# Substitutions in a minibinder against a HigA2-like protein

A glycine in a loop of the target, with no side chain to offer, meets the binder through a backbone hydrogen bond. That target is a HigA2-like helix-turn-helix domain-containing protein from Pseudomonas, and its partner is a 93-residue minibinder. Every structure and outcome here is computed, and none is measured.

Target sequence: MSLNQEFESVWDAIEPTAGAASVMKIRYMIMSAMIKKCRAFKVSRSVASKTLNIDILRYDQLLAGDIASFNIDELVELSLRIGLNVHVEVLGA

Starting binder: SEEEEYEEFKKMLTEKLGGDIGNPSKALAKILRAVVKNTPFRGLDLEFFEELQEIKEEFYKMIAEGKKEEAFEYLFRKLFELRREKRKKLAKQ

A model of the two together, with the target as the first chain:
Amino acid sequence: MSLNQEFESVWDAIEPTAGAASVMKIRYMIMSAMIKKCRAFKVSRSVASKTLNIDILRYDQLLAGDIASFNIDELVELSLRIGLNVHVEVLGA
Amino acid sequence: SEEEEYEEFKKMLTEKLGGDIGNPSKALAKILRAVVKNTPFRGLDLEFFEELQEIKEEFYKMIAEGKKEEAFEYLFRKLFELRREKRKKLAKQ
């Protein structure tokens, strides 16, 4: 591996393993899409949180981008409730 | 004072580098890890990481232009500004 090679994502630099970096990249992608979708709704916080089936505090955490508070399992579940589809392809190296 | 805080911040980051300043990608990775480690947990949101990604992209652009000294000064200044903004935002909560 070249010592001068640029890393594409800050996650590759800050996470201790490539696996941890990949997990963070996936969480980031899903959460970013969810926030964008939620901000496109023209409804109250109360209606949005009810649509997501989470309390208002949890909804505020989502919109604040509190990525550490949401794992992949929850992000996938919540994304479906607001009309997003998470599709995963596993490719070879 | 703000200038004294910046110089302390810069000194902390440069001490982490040791002899790695000659390898911009290795230096950047060490600096980013140190910044994340020294950022309060509540400040590690999507906006923070999005700004880190933008800072990394501009850093590499300056390196590609042969502006190594300017790239590191830009890096330290932008990371200091980001740190101050996050600390200020968290103090309001």

The glycine is G65. Its partner, binder L46, also nestles among target Y28, M31, S32 and I67. Further along binder helix 3, F49 meets target W11 and I14, while Q53, K56 and Y60 follow the target from E6 to V10. Binder helix 2 lies against target F7, A13 and I14. Each variant is made from the running best and compared with it.

## L46Y/Q53L

Predicted affinity decreases sharply with L46Y/Q53L, and the pair is dropped. The variant cannot be placed reliably on the target. Tyrosine may crowd the pocket beside target G65, and leucine cannot make glutamine's hydrogen bonds to the backbone of target E8 and V10. Either could be responsible.

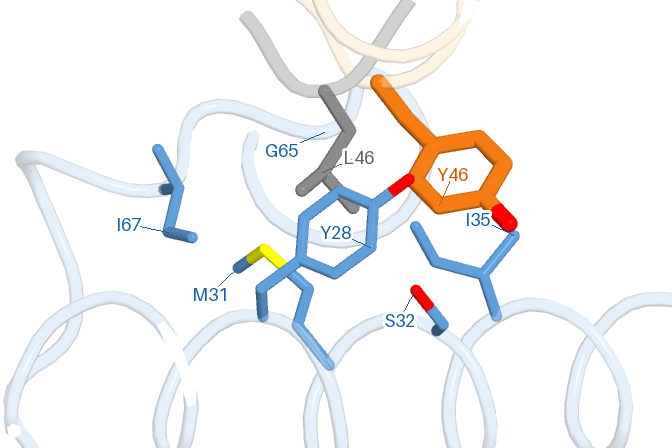
L46Y is shown near target Y28, M31, G65 and I67, with the old side chain gray, the new one orange and target residues blue. The close-ups each come from a single predicted structure, whose polar contacts are dashed; some don't hold up in repeat predictions, and the text doesn't count them.

## I31A

I31A leaves predicted affinity about the same and is not kept. Neither side chain at this helix 2 position makes a lasting contact with the target.

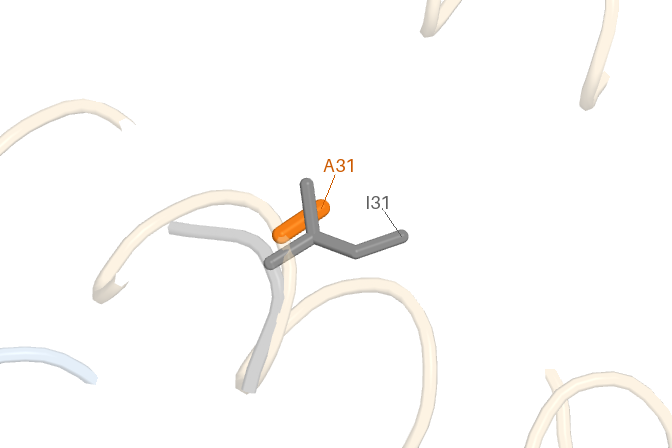
I31A is shown with no target residue near enough to draw.

## F49E

F49E is expected to reduce affinity greatly. Phenylalanine rests against target W11 and I14, whereas the glutamate variant has no dependable binding geometry. Burying a charge on this nonpolar patch is probably costly, and F49 stays.

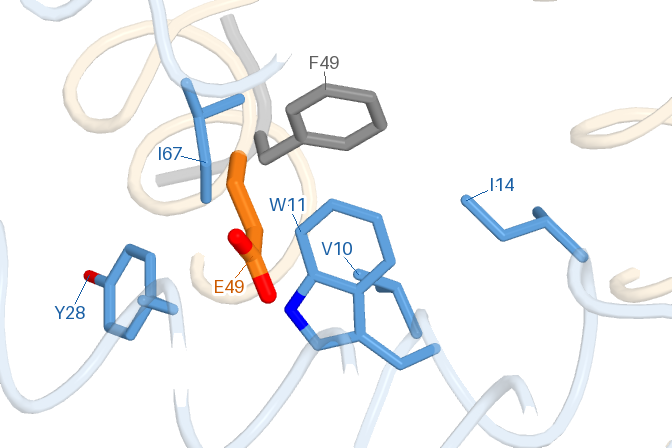
F49E is overlaid on the earlier pose, beside target V10, W11, I14, Y28 and I67.

## L46Q

With L46Q, predicted affinity decreases steeply, so leucine remains. Its contacts around target Y28, M31 and I67 give way to an uncertain placement. Glutamine is similar in size, but its amide probably finds too few partners in this largely hydrophobic pocket.

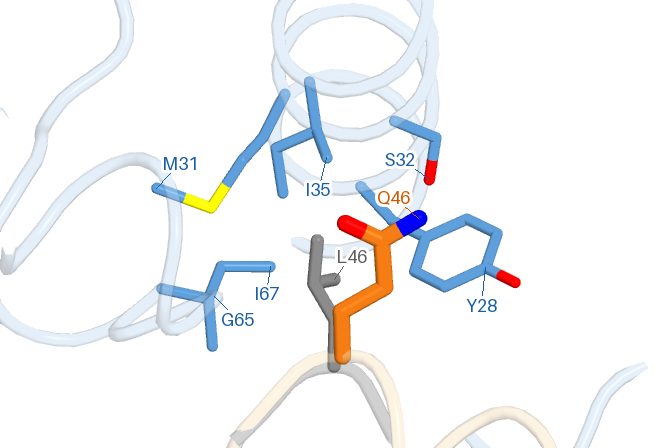
L46Q is overlaid on the earlier pose, among target Y28, M31, S32, G65 and I67.

## R33E/D45N

R33E/D45N is expected to reduce affinity and is set aside. Binder R33 hydrogen-bonds to the backbone of target A13 and leans on I14, while binder loop residue D45 touches target G65. The variant's contacts are unresolved. Glutamate cannot donate arginine's hydrogen bond, a plausible cost, but D45N may also contribute.

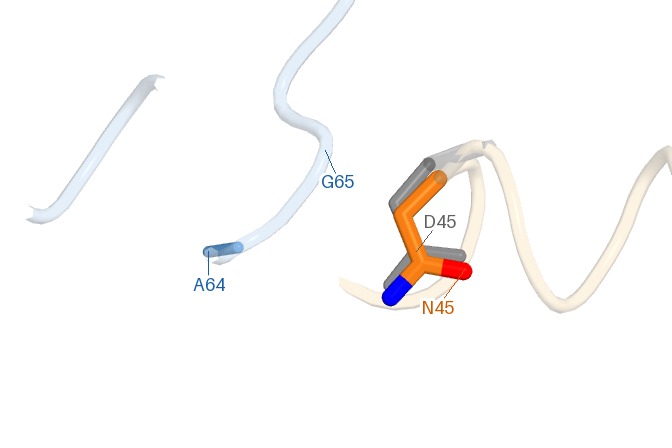
D45N appears beside target A64 and G65.

## Y60V

Predicted affinity decreases with Y60V, leaving the starting design as the running best. Tyrosine lies against target E6, whereas valine touches target L3 and N4. Binder S25 moves its hydrogen bond from the target Q5 backbone to E6, and binder E50 gains contact with target Y28. These adjustments apparently fail to make up for the lost ring.

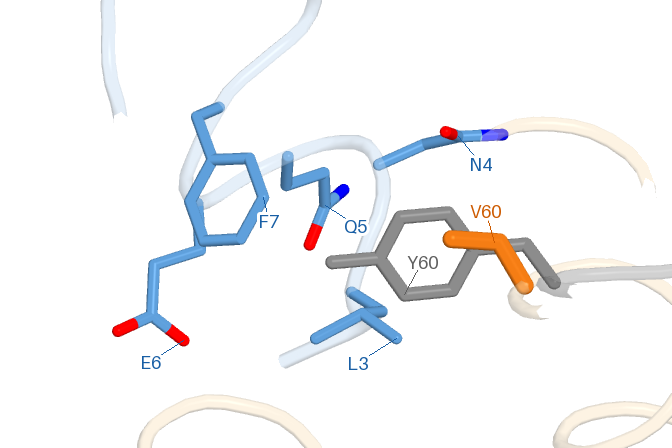
Y60V is shown along target residues L3 to F7.

## A64K

A64K is expected to enhance affinity, and this variant becomes the running best. The binder's alanine, on helix 3, has no consistent target contact, but lysine reaches target E6 and forms a salt bridge. That charge pairing likely helps, as may a hydrogen bond that appears between binder E50 and target Y28.

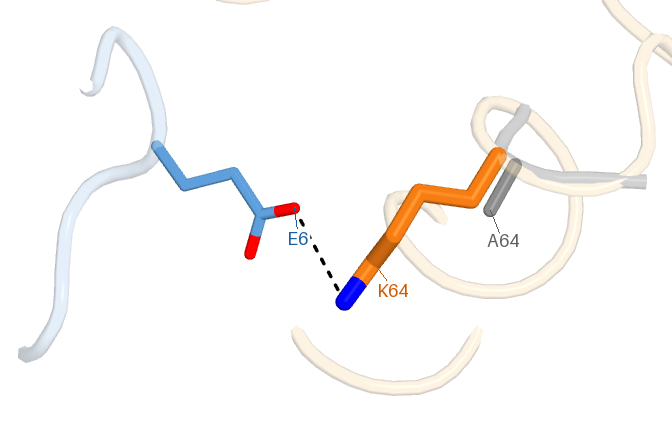
A64K appears with target E6.

## L46Q in the K64 background

Repeating L46Q brings another large decrease in predicted affinity, and it is discarded. Leucine still occupies the pocket beside target G65, and glutamine again leaves the binding mode uncertain. The new salt bridge does not seem to compensate.

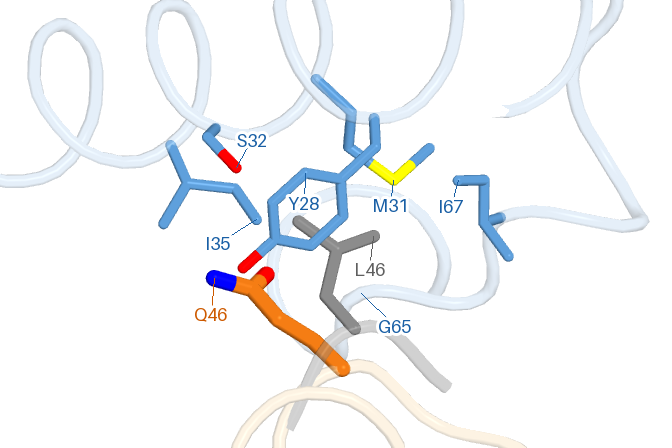
L46Q is shown among target Y28, M31, S32, G65 and I67.

## Y60T

Y60T is expected to reduce affinity, so tyrosine stays. In the running best, Y60 touches target E6 and hydrogen-bonds to the F7 backbone. Threonine keeps only the E6 contact. Elsewhere, binder L28 and L32 meet target F7, and binder A29 leaves target A13. Together with Y60V, this suggests that short, branched side chains lack the necessary reach.

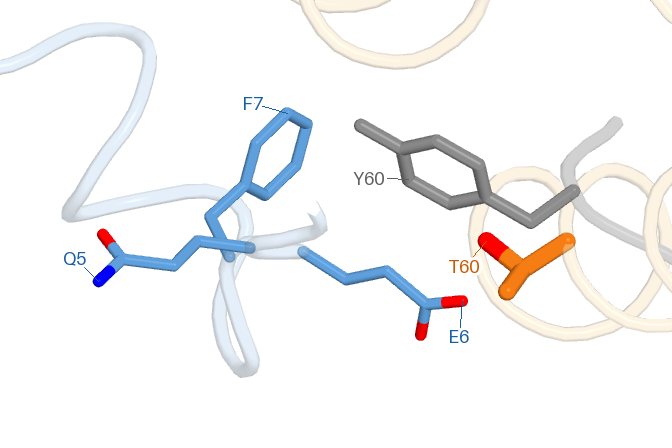
Y60T appears beside target Q5, E6 and F7.

## K56M

Predicted affinity increases with K56M, which is carried forward. Methionine gives up lysine's hydrogen bonds to the backbone of target F7 and E8 but still lies against F7, S9 and V10. Perhaps those bonds do not repay the cost of stripping water from a charged group, a cost that methionine avoids.

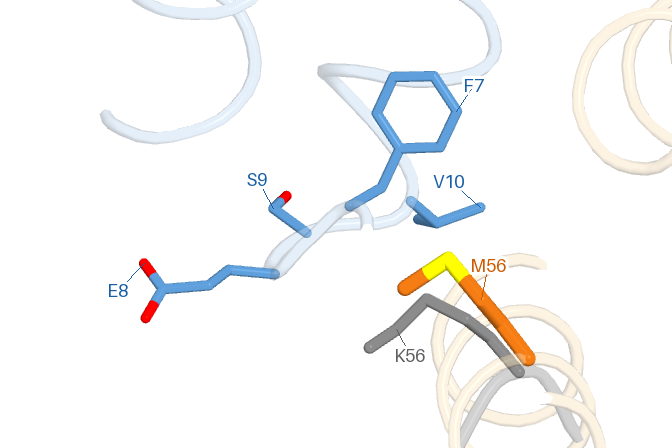
K56M is shown with target F7, E8, S9 and V10.

## L46F/M56Y

L46F/M56Y is expected to reduce affinity severely and is rejected. Leucine's fit near target M31 and methionine's against target F7 and V10 are replaced by no clear arrangement. As with L46Y, a ring may be too bulky at position 46, although neither aromatic is tested alone.

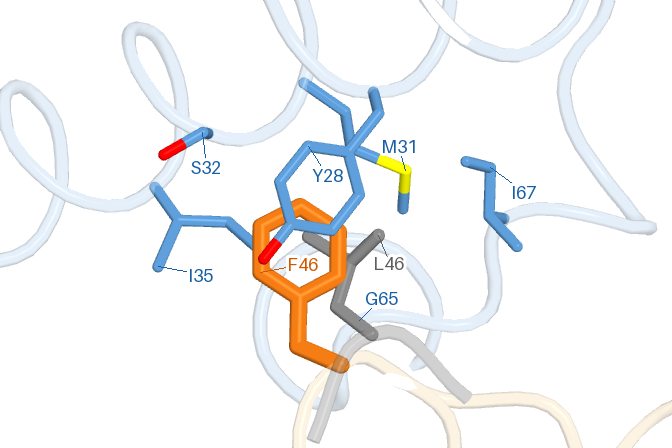
L46F appears among target Y28, M31, I35, G65 and I67.

## A29W/E50V

A large decrease in predicted affinity follows A29W/E50V, and neither substitution is kept. Tryptophan touches target F7 and A13 just as alanine does, while valine stays against target Y28 but loses glutamate's hydrogen bond to it. Binder L32 parts from target I14, and binder K26 meets target L3. The missing bond, a nudge to helix 2 from the large ring, or both could explain the loss.

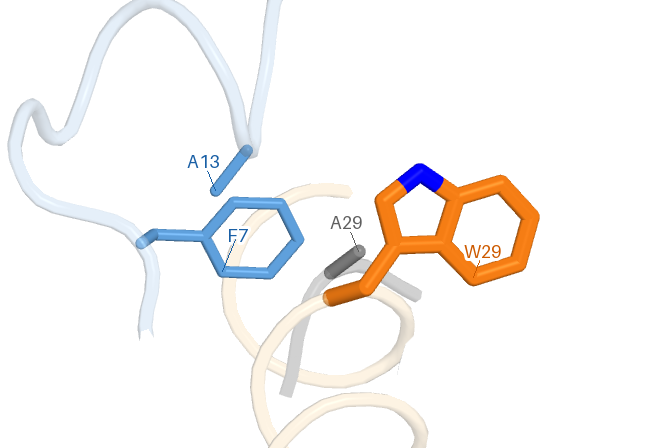
A29W is shown beside target F7 and A13.

## L46I/F49Y

With L46I/F49Y, predicted affinity increases, giving a new running best. Isoleucine preserves the backbone hydrogen bond to target G65 and most of leucine's contacts, exchanging target S32 for the nonpolar I35. Tyrosine covers target W11, I14 and I67, as phenylalanine does. A better hydrophobic fit at position 46 is plausible, but the two effects cannot be separated.

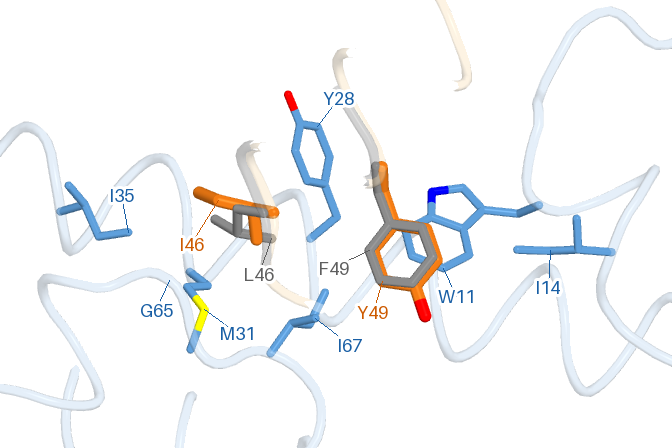
L46I/F49Y appears with target W11, I14, Y28, M31, I35, G65 and I67.

## D45T

Predicted affinity is essentially unchanged by D45T, which is not adopted. Aspartate only grazes target A64 through I67, and threonine settles against G65. That closer contact seems to add little.

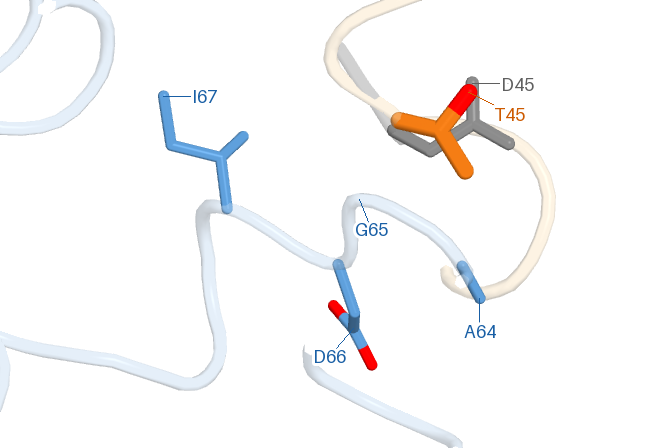
D45T is shown beside target A64, G65, D66 and I67.

## R42S

R42S is expected to make little difference to affinity, and the running best stands. Neither arginine nor serine at this loop position engages the target consistently.

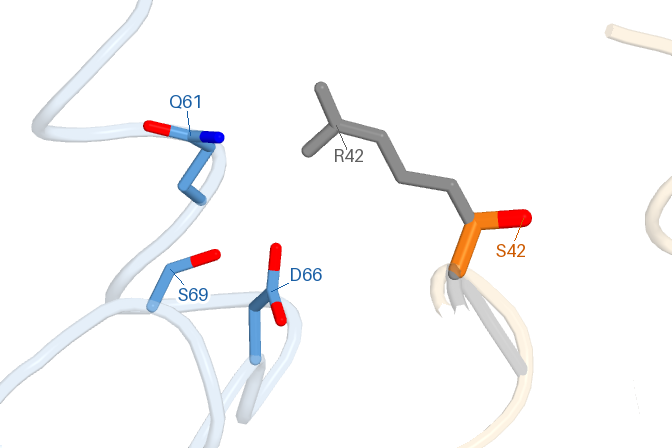
R42S appears with target Q61, D66 and S69.

## L32Q/E50T

Predicted affinity decreases with L32Q/E50T, so the pair is left out. Leucine on helix 2 presses against target I14, whereas glutamine merely brushes V10 and I14, and binder V36 also loses I14. Threonine keeps a hydrogen bond to target Y28 but not glutamate's packing. Looser packing at either site could be the cause.

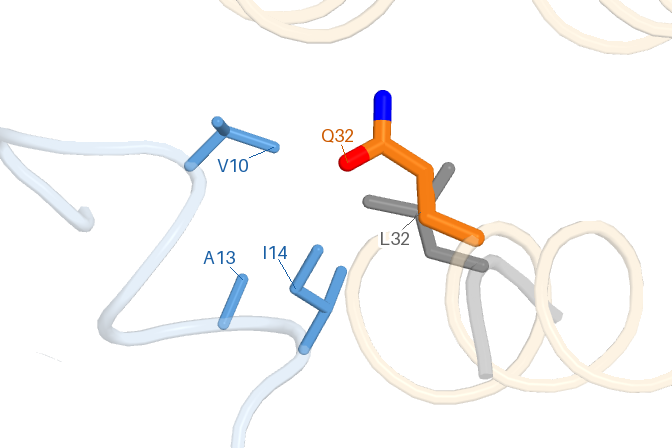
L32Q is shown near target V10, A13 and I14.

## The final design: L46I/F49Y/K56M/A64K

The best design overall carries L46I/F49Y/K56M/A64K. Its predicted affinity is far higher than that of the start, and its interface is modelled with confidence.

Final binder: SEEEEYEEFKKMLTEKLGGDIGNPSKALAKILRAVVKNTPFRGLDIEFYEELQEIMEEFYKMIKEGKKEEAFEYLFRKLFELRREKRKKLAKQ

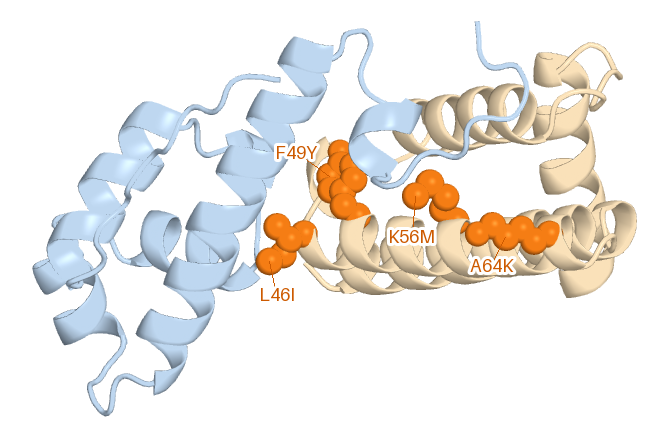
The whole final complex shows the target in pale blue and the binder in pale orange, with the L46I/F49Y/K56M/A64K side chains as orange spheres.

## What this target wants from a binder

The predictions favor an interface carried mainly by binder helix 3. Position 46 suits a branched aliphatic side chain, with its backbone bonded to target G65, and position 49 suits an aromatic ring over target W11 and I14. Isoleucine with tyrosine is the best pairing tried. Along the target's E6 to V10 stretch, the predictions prefer methionine at binder position 56, tyrosine at 60 and lysine at 64.

Other features are supported only by paired substitutions. It appears useful to keep the hydrogen bonds from binder Q53 and R33 to the target backbone, binder E50 against target Y28, and a small A29 and nonpolar L32 on helix 2.

The predictions argue against glutamine at 46, glutamate at 49 and short side chains at 60, and more tentatively against aromatic rings at 46. The single substitutions at binder positions 31, 42 and 45 offer no clear predicted gain.